Editing a minibinder against DNA polymerase-3 subunit delta

The starting design is a 79-residue minibinder that rests its first and second helices against DNA polymerase-3 subunit delta from Streptomyces. All the structures and outcomes here are model predictions, untested by experiment.

Target sequence: MLKVPLRVADVGGCLKAAQELIDTATDDAKQLAEEVDAKETEDLKAALGAVAGGRMPRGTAGAMKELEDKQKRRKTRTQRDSLDLALTELTGFYRDVLALQLGSKLAIANVDVQDSLDRIAESSTPTQTLRRIESVIACREAMDRNVAPLLAVEAMTMALRAG

Starting design: QSLFLKILNVLYSLILVDGDVVLNQKDPKKKEASYDFMLAIYDRIKREAAEQPSLSKDEEDLIKKIESFVDYVSKKYNQ

From the binder's first helix, Val10 lies against target Ile133 and Glu134, Leu11 against Leu130, and Leu14 against Arg95, which also forms a salt bridge with binder Asp18. From the second helix, Ala33 meets target Leu106, Ala40 meets Leu102, and Arg44 meets Pro126, while Phe37 nestles among Arg95, Leu98, Ala99, Ser104 and Ala107. This site is mostly helical, with Ser104, Leu106 and Ala107 in a loop. Each trial edits the binder and is compared with the baseline, the best design so far.

Judge the D36F variant: does predicted binding drop? No, it holds steady. Asp36, in the binder's second helix, only grazes target Ser104, and phenylalanine does the same. Binder Ala33 picks up a contact with target Ala107, but the new ring finds no surface to bury itself against. The starting design remains the baseline.

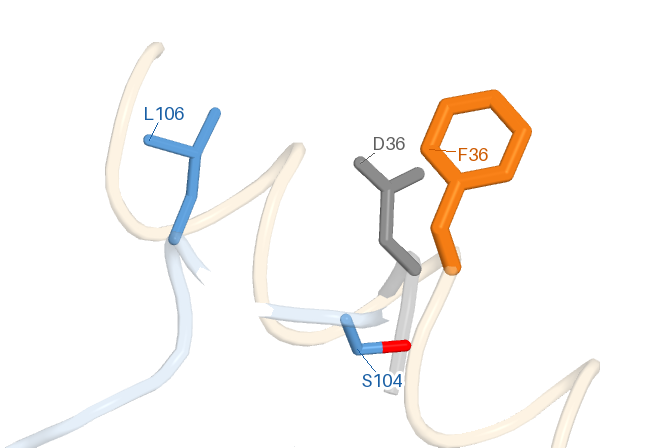
D36F is shown near target Ser104 and Leu106, with the old side chain gray, the new one orange and the target's residues blue. Only one of the repeated predictions is pictured each time, with dashes for its possible hydrogen bonds; some don't hold up in repeat predictions, and the text doesn't count them.

Should we expect F37M to boost binding? No, expect a decline. Phe37, in the second helix, sits among target Arg95, Leu98, Ala99, Ser104 and Ala107. With methionine, the model cannot place the binder reliably, so there are no new contacts to compare. A flexible chain, though hydrophobic, probably fills this spot less well than a flat, rigid ring. Phe37 stays.

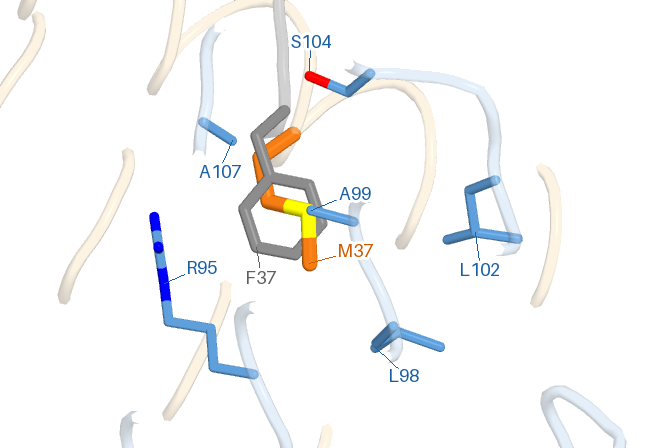
F37M is shown with target Arg95, Leu98, Ala99, Leu102, Ser104 and Ala107.

Does K6R weaken or strengthen the binder's modelled grip? It strengthens it greatly. Lys6, in the first helix, hardly reaches target Glu134, whereas arginine lies against it and forms a salt bridge. The longer reach and broad, charged tip of arginine plausibly explain the gain. Elsewhere, binder Ile7, Leu14 and Ala33 gain contacts with target Leu130, Ile133 and Ala107 respectively, while Ala40 loses Leu102. K6R enters the baseline.

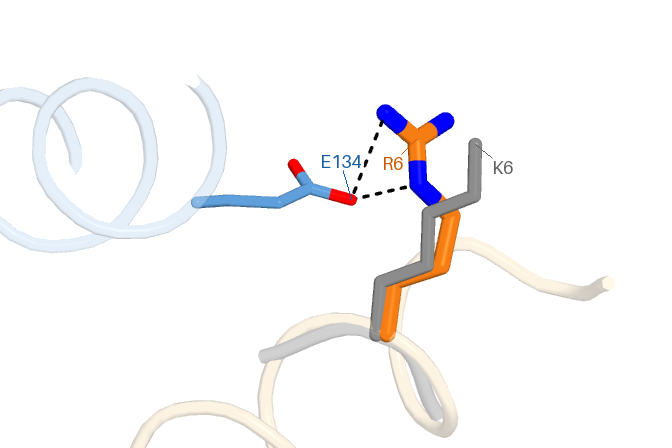
K6R is shown beside target Glu134.

Does the R44Y variant outperform the baseline in predicted binding? Yes, by a wide margin. In the baseline, Arg44 of the second helix only skims target Leu102, Pro126, Thr127 and Leu130. Tyrosine settles against Leu102 and Pro126, and this nonpolar patch probably suits an aromatic ring better than a charged group.

The rest of the interface shifts too. Binder Val10 gains target Leu130, Asp36 forms a hydrogen bond with Ser104, and Arg6 comes near the like-charged Arg131. Binder Leu14 loses Arg95 and Ile133, and Ala33 loses Ala107. R44Y joins K6R in the baseline.

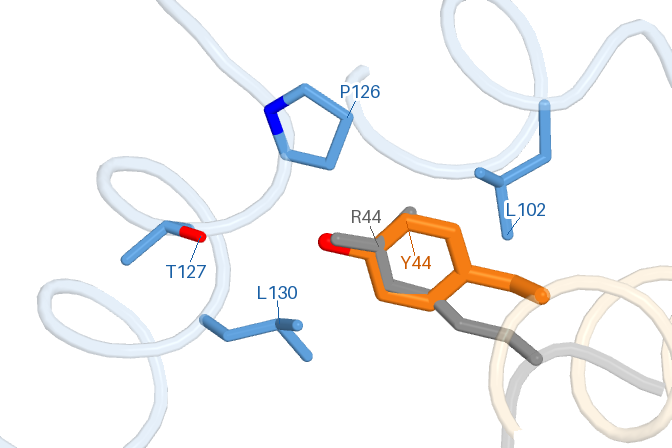
R44Y is shown with target Leu102, Pro126, Thr127 and Leu130.

Does predicted binding get worse or better with V10N? Worse, most likely. Val10, in the first helix, fits against target Leu130, Ile133 and Glu134. Asparagine only brushes Leu130 and Glu134, and binder Ile7 loses Leu130 as well. Arg6 no longer sits near target Arg131, but a polar amide seems a poor replacement for valine on this largely greasy surface. Val10 is kept.

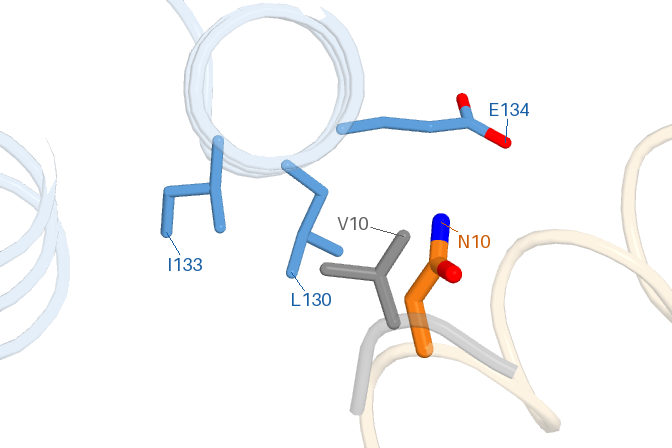
V10N is shown with target Leu130, Ile133 and Glu134.

Assess whether the F37W variant is likely to gain or lose affinity. It is predicted to lose a great deal. Like Phe37, tryptophan contacts target Arg95, Leu98 and Ala99, but it gives up Ala107 and reaches Leu102, Ser104 and Leu106. Meanwhile binder Ala33 and Asp36 both lose Leu106, and the hydrogen bond from Asp36 to Ser104 disappears. The larger ring may crowd its neighbours away from the target's loop, so touching more of the target need not mean fitting it better. The edit is dropped.

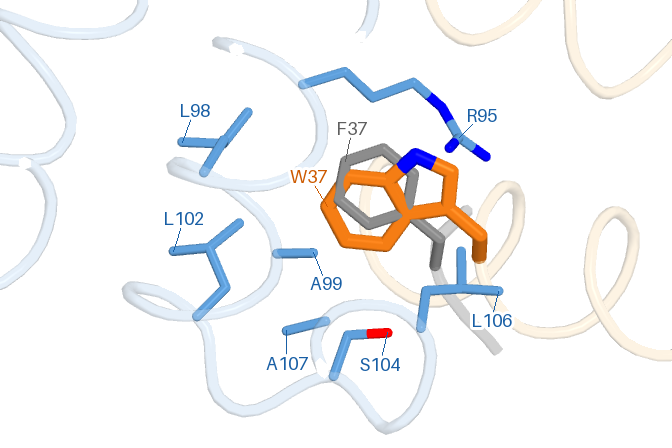
F37W is shown with target Arg95, Leu98, Ala99, Leu102, Ser104, Leu106 and Ala107.

Judge the D18E variant: does computed binding fall? No, it stays level. Asp18, in the first helix, forms a salt bridge with target Arg95, and glutamate preserves it. Either acid apparently reaches the flexible arginine, so the extra length brings no benefit. The baseline keeps Asp18.

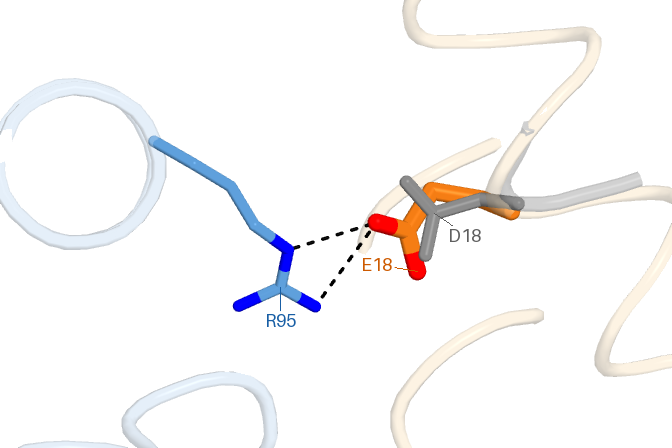
D18E is shown beside target Arg95.

Should we expect I41V to improve binding? No, expect no real change. Ile41, in the second helix, makes only glancing contact with target Leu102, as does the smaller valine. Binder Leu14 regains target Ile133 and Arg6 is no longer close to Arg131, to no net effect. The missing methyl group seems to have contributed little, and the baseline stands.

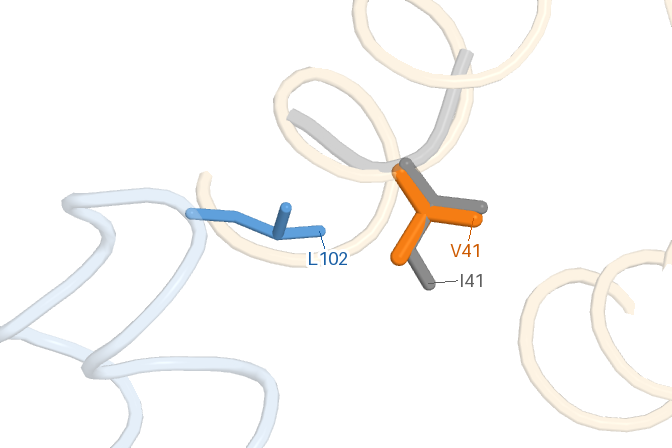
I41V is shown beside target Leu102.

Does E32T loosen or tighten the predicted grip? Neither, it is essentially unchanged. Glu32, in the second helix, just brushes target Leu106, and threonine makes no lasting contact with the target. Binder Asp36 also loses Leu106. Position 32 appears too peripheral for its charge or length to matter much, and the edit is not carried forward.

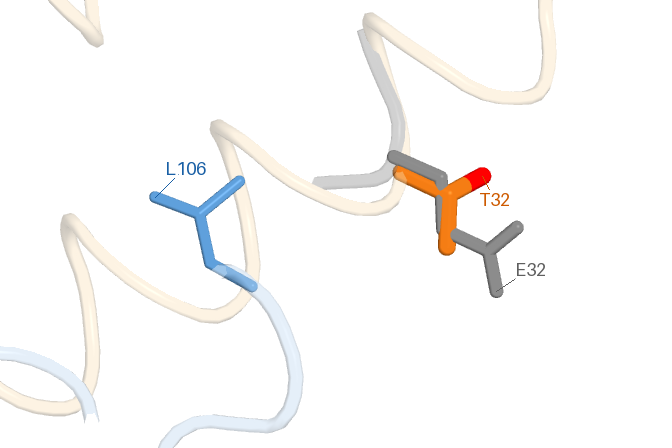
E32T is shown near target Leu106.

Does the L11V variant beat the baseline in modelled binding? No, they perform alike. At position 11 in the first helix, both leucine and valine rest against target Leu130, so the shorter hydrophobic side chain seems sufficient. Binder Asp36 and Tyr44 gain hydrogen bonds to the backbone of target Lys105 and Thr127 respectively, and Ile41 meets Leu98. Asp36 loses Leu106 and Phe37 loses Ala107, which may offset those gains. Leu11 remains.

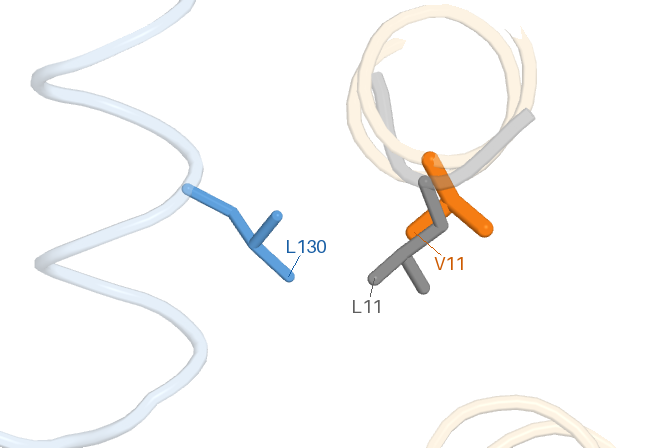
L11V is shown beside target Leu130.

Is binding predicted to get worse or better with Y44N? Much worse, most likely. Tyr44 covers target Leu102 and Pro126 from the second helix, and with asparagine the model finds no dependable placement for the binder. The reason can only be inferred, but a short polar side chain would offer this patch little of the ring's nonpolar surface. Tyr44 is retained.

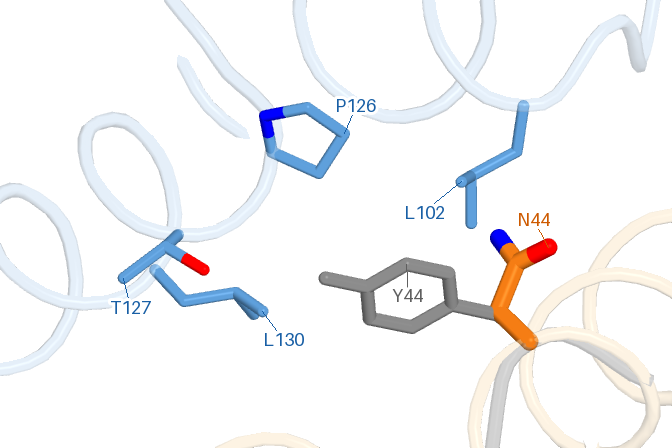
Y44N, laid onto the earlier design's pose, is shown with target Leu102, Pro126, Thr127 and Leu130.

Assess whether the I7M variant is likely to gain or lose affinity. Neither; predicted affinity holds. Ile7, in the first helix, contacts target Leu130. Methionine keeps that contact and extends to Arg131, while binder Arg6 ceases to lie near Arg131. Both side chains apparently cover the leucine adequately, and the baseline keeps Ile7.

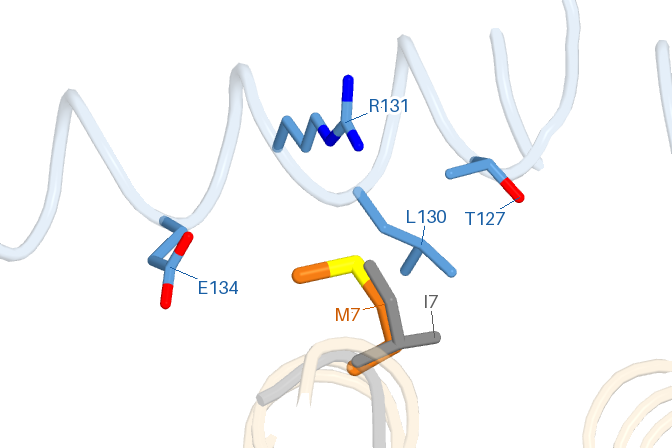
I7M is shown with target Thr127, Leu130, Arg131 and Glu134.

Judge the D36E variant: does modelled binding drop? No, it stays about the same. In the baseline, Asp36 of the second helix hydrogen-bonds to target Ser104 and lies against Leu106. Glutamate touches both but lacks the hydrogen bond, which suggests that this bond is worth little. The edit is set aside.

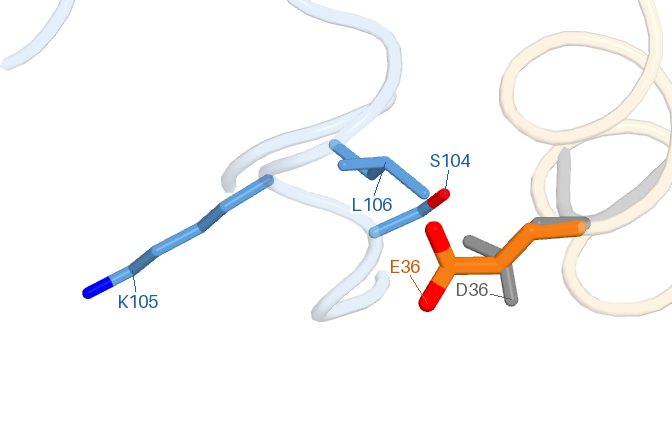
D36E is shown with target Ser104, Lys105 and Leu106.

Should we expect F37K to boost binding? No, expect a steep decline. Phe37 contacts target Arg95, Leu98, Ala99 and Ala107. Lysine keeps Ala99, reaches Leu106 and forms a salt bridge with Asp96, but it gives up Leu98 and Ala107 and brings a positive charge close to Arg95. Binder Ile7 and Val10 also lose target Leu130, and Arg6 is no longer near Arg131. The salt bridge apparently cannot repay the lost ring and the likely repulsion, so Phe37 stays.

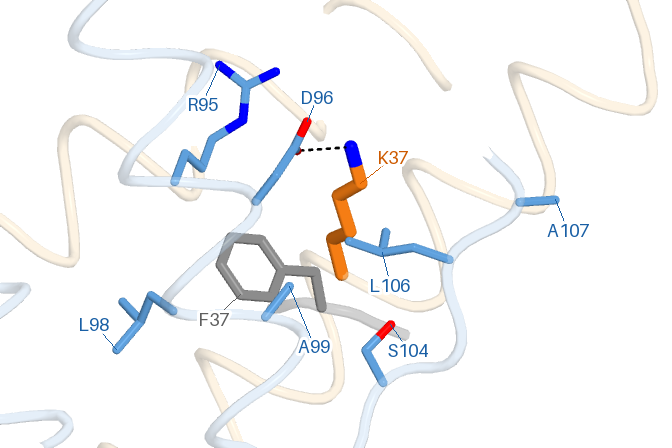
F37K is shown with target Arg95, Asp96, Leu98, Ala99, Ser104, Leu106 and Ala107.

Does D36L weaken or strengthen the computed grip? Neither, it hardly changes. Leucine gives up both the hydrogen bond from Asp36 to target Ser104 and the contact with Leu106, leaving only a faint touch on Ser104. Together with the phenylalanine and glutamate variants, this suggests that position 36 contributes little whatever its chemistry. The baseline is unchanged.

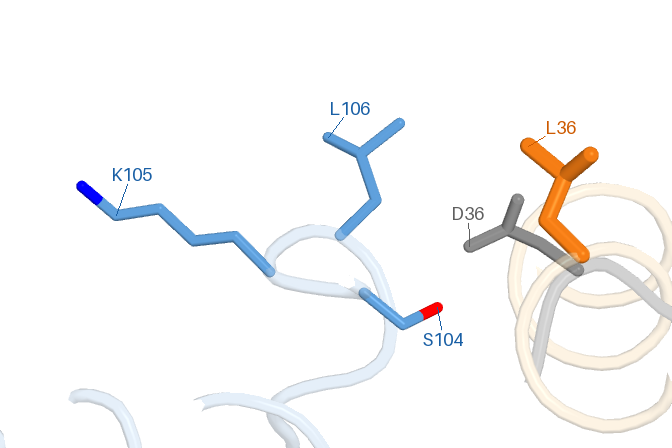
D36L is shown with target Ser104, Lys105 and Leu106.

Does the F37S variant outperform the baseline in predicted binding? No, it falls far short. The ring's contacts with target Arg95, Leu98, Ala99 and Ala107 give way to a backbone hydrogen bond with Ser104. Binder Leu14 regains Arg95, but Ile7 loses Leu130, Asp36 loses Leu106, and Arg6 is no longer near Arg131. Serine is probably too small and polar to fill the space that phenylalanine leaves, and the edit is dropped.

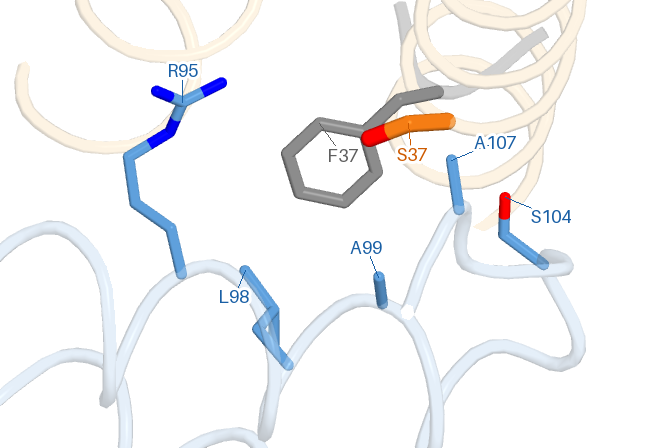
F37S is shown with target Arg95, Leu98, Ala99, Ser104 and Ala107.

The best design overall carries K6R and R44Y. Its interface is modelled with confidence, and it is predicted to bind far better than the starting design.

Final design: QSLFLRILNVLYSLILVDGDVVLNQKDPKKKEASYDFMLAIYDYIKREAAEQPSLSKDEEDLIKKIESFVDYVSKKYNQ

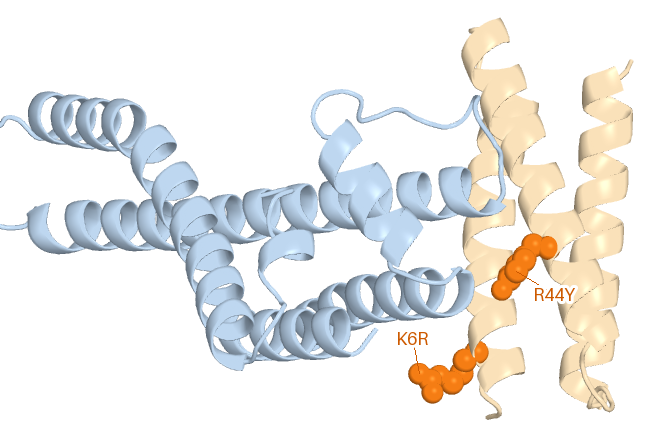
The whole final complex is shown with the target pale blue, the binder pale orange and the side chains that differ from the start as orange spheres.

For this target, the predictions favor a hydrophobic contact surface with charged partners alongside it. In the binder's second helix, they favor phenylalanine at 37, against target Arg95, Leu98, Ala99 and Ala107, and tyrosine at 44, over Leu102 and Pro126. In the first helix, they favor arginine at 6 to pair with target Glu134, and a nonpolar residue such as valine at 10 to cover Leu130 and Ile133.

Similar hydrophobic side chains are interchangeable in the variants tried at binder positions 7, 11 and 41, either acid at 18 pairs with target Arg95, and positions 32 and 36 appear permissive. The predictions argue against asparagine at 10 or 44, and against replacing Phe37 with anything tried, whether more flexible, bulkier, positively charged or small and polar.